Designing a minibinder for a cupin domain

The surface covered by the binder was a stretch of strands and loops on a cupin domain-containing protein from Sphingomonadales, where exposed backbone and aromatic rings lay among charged side chains. All structures and binding effects here were computed, not measured, so take them as predictions.

The target sequence: MVDVVTDVASFRADEAWGGKRIATFGDTRTDLLWTDKPFHWHTNSADEVFVVLNGRVDMRYRDAGLEKRVWLEAGDMMVIRQGEEHVATPDGEVRLLIVASPAEKED

The starting binder, of 93 residues: MEELRKKILKRLYEKIRPKLENPDDSLGNTMITVEVDGKKYIVAVEEVIEDPNKYILTVFVADENGNPDEENEVFEEEISIEELEKIFKELEQ

Each design was made from the best so far, which we will call the template.

1. Changing the binder's Lys15 to Arg and Asn29 to His was predicted to strengthen binding, and this became the template. In the first helix, Arg15 made a salt bridge with target Glu15, which lysine had only grazed. In the first strand, His29 lay against target Phe39, as asparagine had. Either change could have been responsible.

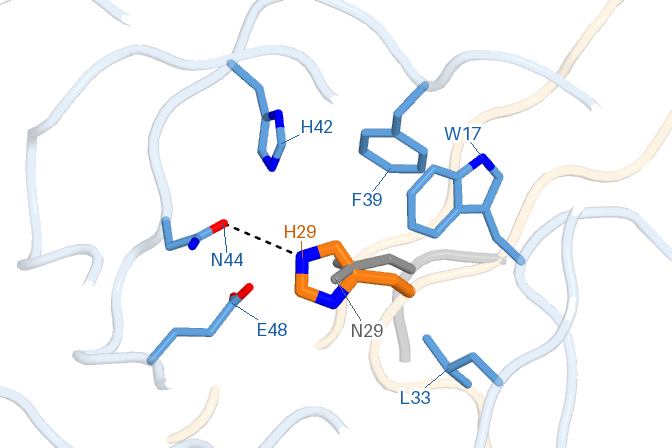
Asn29 to His near target Trp17, Leu33 and Phe39, with the old side chain gray, the new one orange and target residues blue. Here and below, any dashes link polar atoms that lie close in one sampled model; the discussion ignores those that don't recur across predictions.

2. With His29 to Asn and Glu46 to Tyr, predicted affinity was far lower. Asn29 met target Leu33 instead of Phe39, while Tyr46, in the second strand, pressed against target Phe39, His40 and His42, where glutamate had made little contact. The large ring may have displaced its neighbor from Phe39, though the changes were not separated.

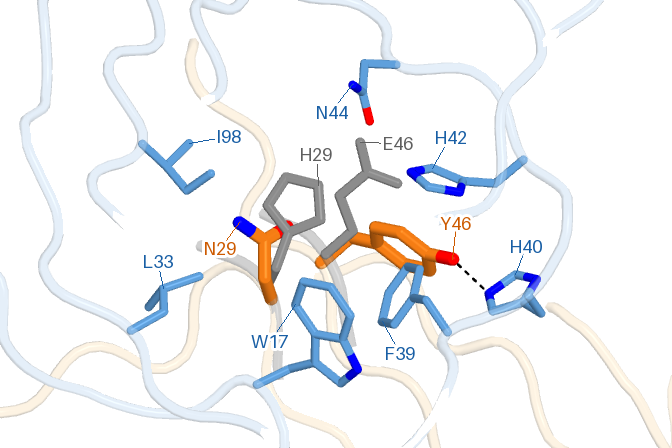
His29 to Asn and Glu46 to Tyr, with target Leu33, Phe39, His40 and His42.

3. Arg15 to Lys with His29 to Ala left predicted binding about the same, and the template stayed. The salt bridge to target Glu15 disappeared, but alanine still reached target Phe39, joined by binder Glu46. Perhaps the first gain owed more to removing asparagine than to adding either new side chain.

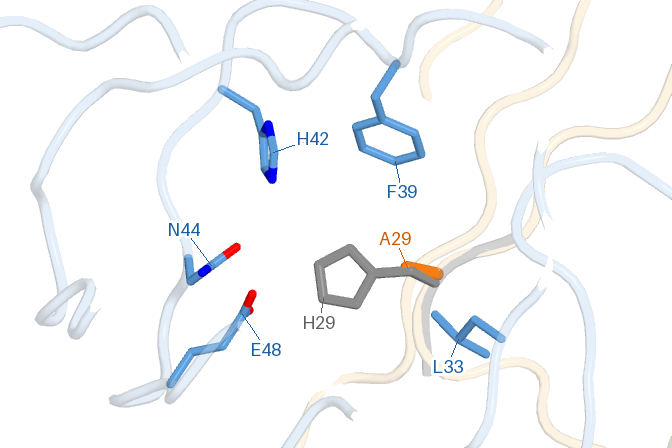
His29 to Ala beside target Leu33, Phe39 and His42.

4. Arg15 to His and Glu47 to Phe came out roughly level by the score and were not kept. His15 hydrogen-bonded to target Glu15 in place of the salt bridge. In the second strand, position 47 traded salt bridges with target Arg21 and Arg29 for packing against Arg29 and Ala100, possibly an even exchange.

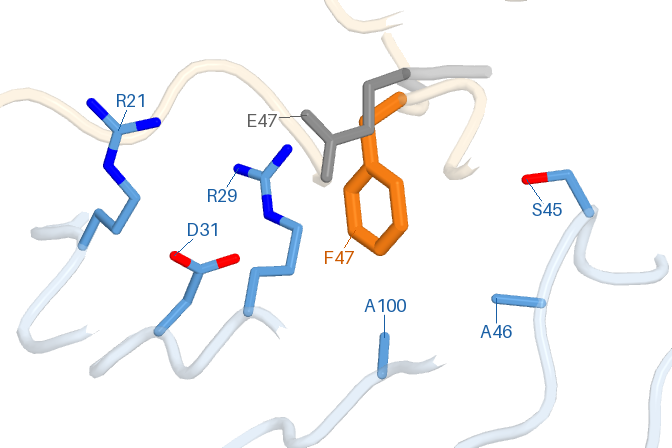
Glu47 to Phe among target Arg21, Arg29 and Ala100.

5. The pairing of Thr30 to Ser and Ile49 to Ser was computed to be unfavorable. Position 30, in the first strand, only skimmed the target either way. Ile49, in a loop, had nestled among target Arg29, Ala46, Ala100, Ser101 and Pro102, whereas serine reached only Pro102. Lost nonpolar packing seemed the likelier cause.

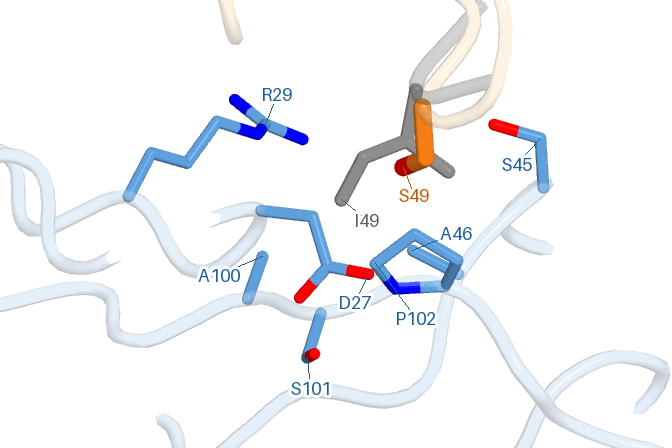
Ile49 to Ser, with target Arg29, Ala46, Ala100 and Pro102.

6. Glu46 to Asp with Phe60 to Val was predicted to weaken binding. Asp46 gained contact with target Phe39, but in the third strand, valine fell short of target His40, on which phenylalanine had rested. Losing that contact between rings may have outweighed the gain.

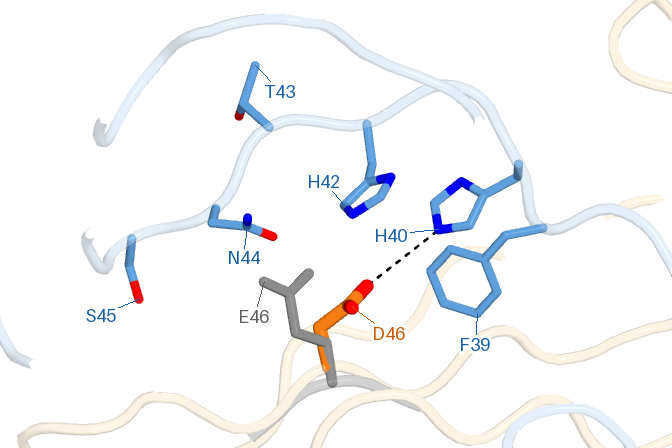
Glu46 to Asp near target Phe39, His40 and His42.

7. After Met31 to Leu and Glu46 to Gly, predicted affinity was essentially unchanged, and neither was carried forward. In the first strand, leucine preserved methionine's backbone hydrogen bond to target Ala16 and its packing against Trp17 and Phe39, as a similarly sized hydrophobic residue might. Glycine gave up only marginal contacts.

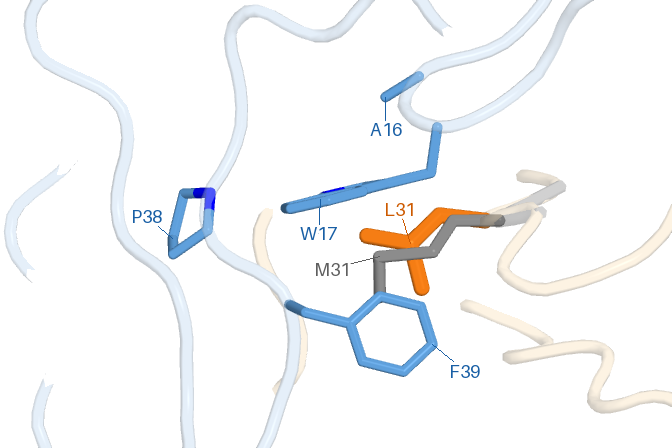
Met31 to Leu beside target Ala16, Trp17 and Phe39.

8. The design carrying Ile49 to Trp and Thr58 to Tyr was inferior by the score. Tryptophan retained isoleucine's partners and added a hydrogen bond to the backbone of target Asp27. Tyr58, in the third strand, touched target His40 as threonine had. Binder Asn65 lost a backbone hydrogen bond to target Lys37, but the contacts offered no clear explanation.

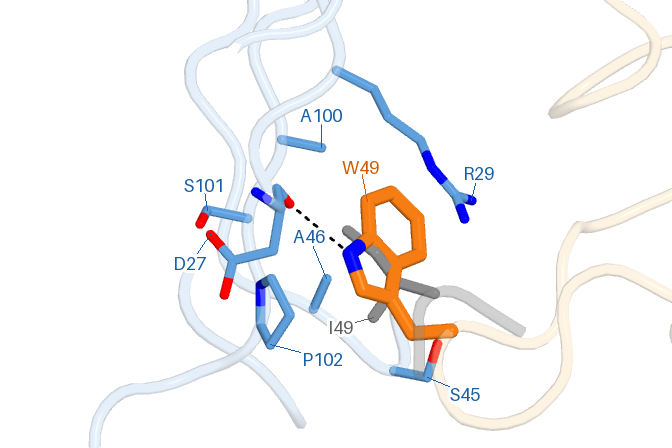
Ile49 to Trp, with target Asp27, Arg29, Ala100 and Pro102.

9. Ile49 to Glu, on its own, was computed to be strongly unfavorable. Glutamate formed a salt bridge with target Arg29 and still touched Ala46, Ser101 and Pro102, but no longer Ala100. Stripping water from a carboxylate in this partly nonpolar patch probably cost more than the salt bridge returned.

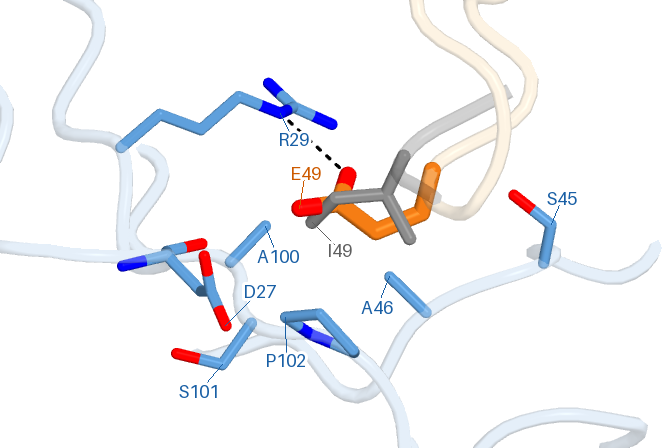
Ile49 to Glu among target Arg29, Ser45, Ala46 and Ala100.

10. Thr30 to Ile and Glu70 to Trp were predicted to strengthen binding greatly, and both entered the template. Ile30 settled against target Glu15 and Gly18, which threonine had only brushed. In a binder loop, Glu70 had contacted target His40 and Trp41; tryptophan spread across Pro38, Phe39, His40 and Val87 and hydrogen-bonded to the Phe39 backbone. Both changes plausibly buried more nonpolar surface, though their shares were unknown.

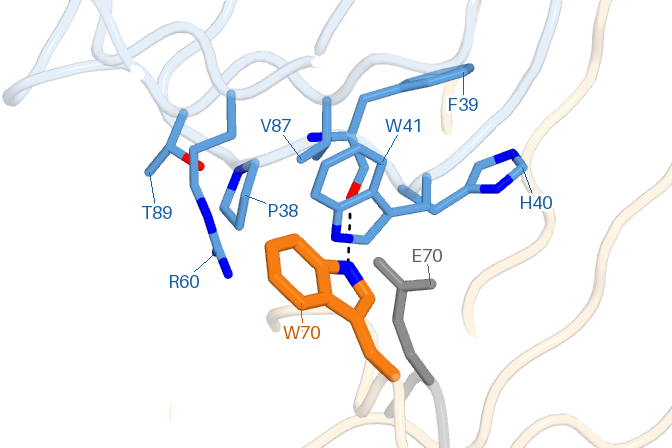
Glu70 to Trp, with target Pro38, Phe39, His40, Trp41 and Val87.

11. With Ile30 to Lys, predicted affinity was much lower. Isoleucine had lain against target Glu15 and Gly18, but the lysine variant could not be placed reliably on the target, leaving no new contacts to interpret. A long, charged side chain may have fitted poorly so close to the target's strand.

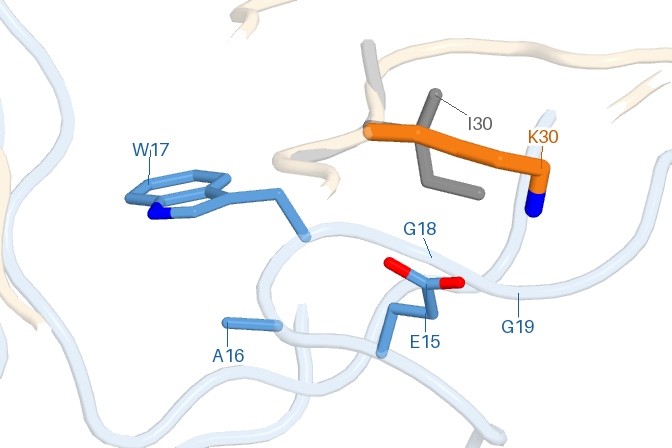
Ile30 to Lys near target Glu15, Trp17 and Gly18.

12. Asn67 to Asp was computed to be about neutral, so the template kept asparagine. This loop position stayed against target Pro38 and gained a salt bridge with Lys37. Charge pairs at a surface often add little, because water already accommodates both partners, and that may have applied here.

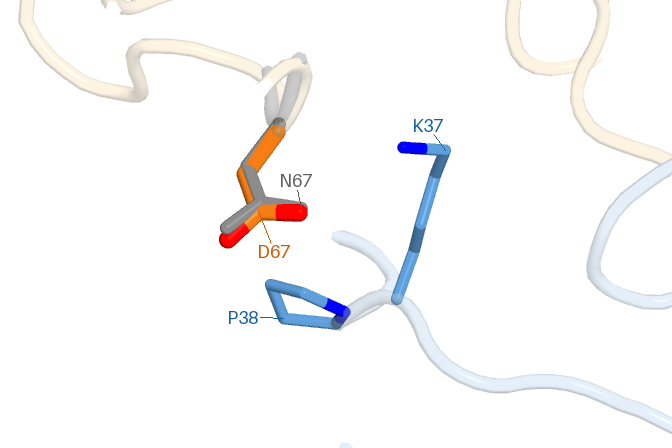
Asn67 to Asp beside target Lys37 and Pro38.

13. Gly28 to Ser was superior by the score and joined the template. Glycine, in the loop before the first strand, had scarcely reached target Arg21 and Asp31. Serine hydrogen-bonded to Asp31, while binder His29 and Ile30 gained contact with target Trp17. A small hydroxyl apparently suited the carboxylate and may have helped seat the adjoining strand.

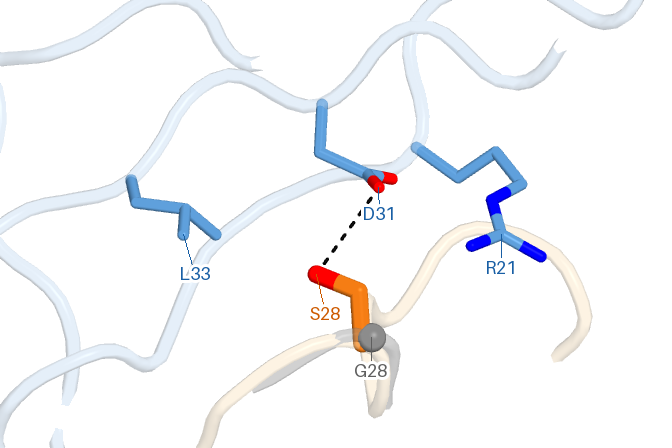
Gly28 to Ser, with target Arg21, Asp31 and Leu33.

14. Ser26 to Phe, in the same loop, was predicted to weaken binding sharply. Serine had hydrogen-bonded to target Asp31 and, backbone to backbone, to Gly19. Phenylalanine touched a broader area, from target Gly18 to Arg21 plus Asp31 and Leu33, but those bonds vanished, as did the one from binder Ser28. The ring probably disrupted a close polar fit.

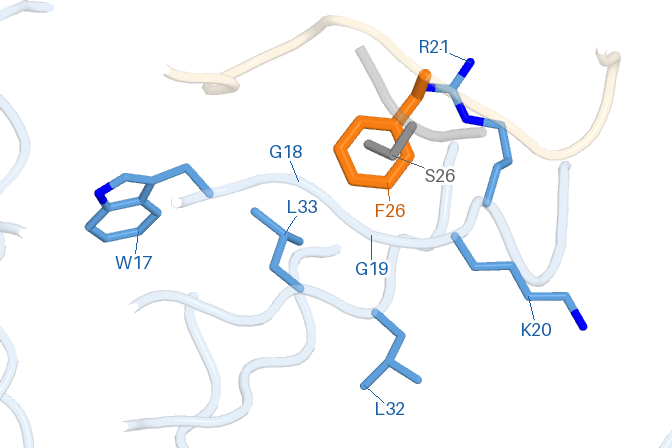
Ser26 to Phe near target Gly18, Gly19, Lys20, Arg21 and Leu33.

15. Arg15 to Tyr with Met31 to Trp was far inferior by the score. Tyrosine touched target Glu15 without a salt bridge. Trp31 kept the backbone bond to target Ala16 and contact with Trp17, but left Phe39 for Lys37. Since earlier designs had tolerated losing that salt bridge, bulk at position 31 was the stronger suspect, although it was not tested alone.

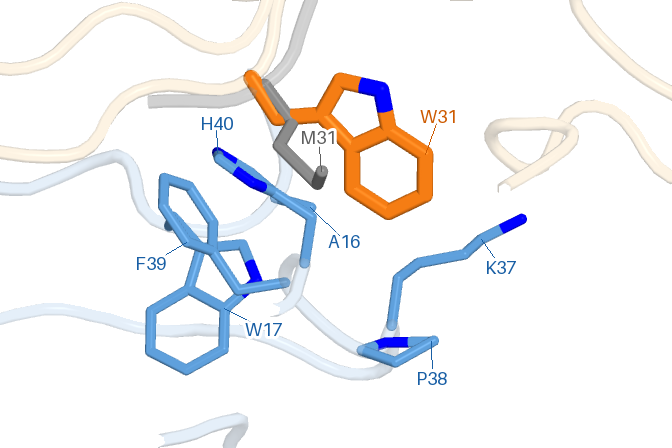
Met31 to Trp among target Ala16, Trp17, Lys37 and Phe39.

16. Trp70 to Arg was computed to be highly unfavorable. Tryptophan had covered target Phe39, His40 and Val87 and bonded to the Phe39 backbone; arginine managed only a glancing contact with Val87. This single change suggested that the patch favored a broad aromatic ring over a flexible, charged chain.

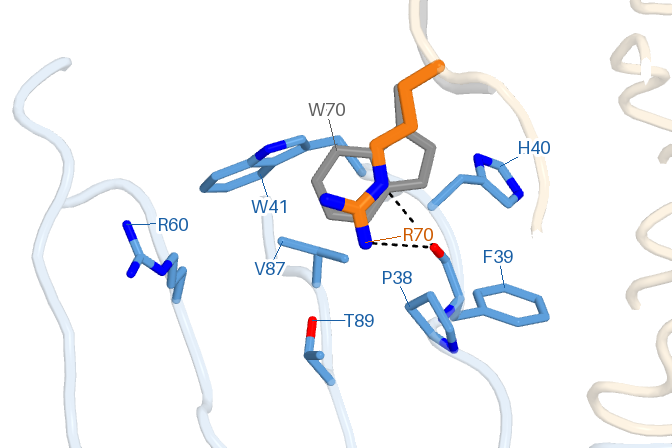
Trp70 to Arg, with target Phe39, His40 and Val87.

17. Gly66 to Gln and Asn67 to Tyr made little difference to predicted affinity, and the template stood. In this loop, Gln66 preserved glycine's backbone hydrogen bond to target Lys37, while Tyr67 kept contact with Pro38 and also leaned on Lys37. This part of the interface seemed tolerant of different side chains.

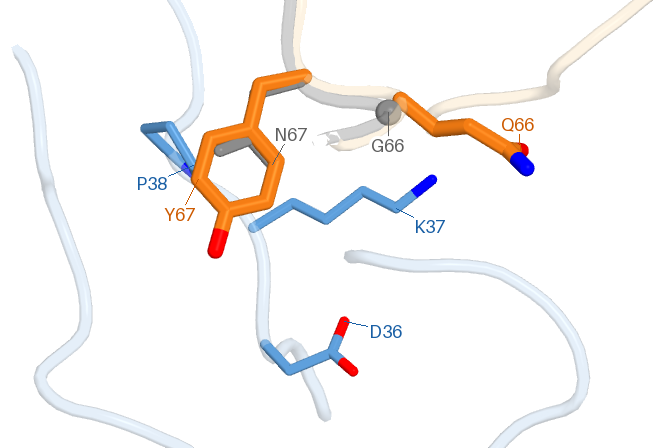
Gly66 to Gln and Asn67 to Tyr beside target Asp36, Lys37 and Pro38.

The best overall was design 13, which carried Lys15 to Arg, Gly28 to Ser, Asn29 to His, Thr30 to Ile and Glu70 to Trp. It was far superior to the start by the score, and its interface was modeled with confidence.

Its sequence: MEELRKKILKRLYERIRPKLENPDDSLSHIMITVEVDGKKYIVAVEEVIEDPNKYILTVFVADENGNPDWENEVFEEEISIEELEKIFKELEQ

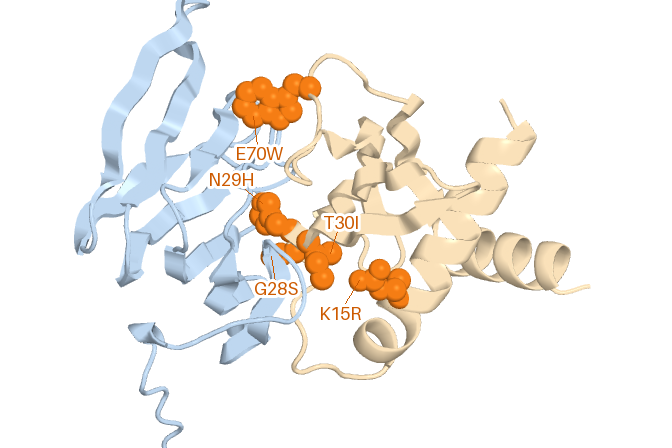
The whole final complex, with the target pale blue, the binder pale orange and side chains that differ from the start as orange spheres.

So what did this target want from a binder? The predictions favored backbone pairing from binder Asp24, Ser26 and Met31 to target Arg21, Gly19 and Ala16, with small hydroxyl side chains at binder positions 26 and 28 facing target Asp31. Around those bonds, they favored isoleucine at position 30 along the target's strand, isoleucine at 49 against target Ala46, Ala100 and Pro102, and tryptophan at 70 over target Phe39, His40 and Val87. With less certainty, since the changes came in pairs, they favored a medium-sized hydrophobic residue at 31, an aromatic ring at 60, and histidine or alanine over asparagine at 29.

Binder positions 47, 66 and 67 appeared more forgiving. The predictions argued against charge at 30, 49 and 70, and against large rings at 26 and possibly 31, 46 and 49. Throughout, a side chain that matched its patch in size and polarity tended to fare better than one that merely added contacts.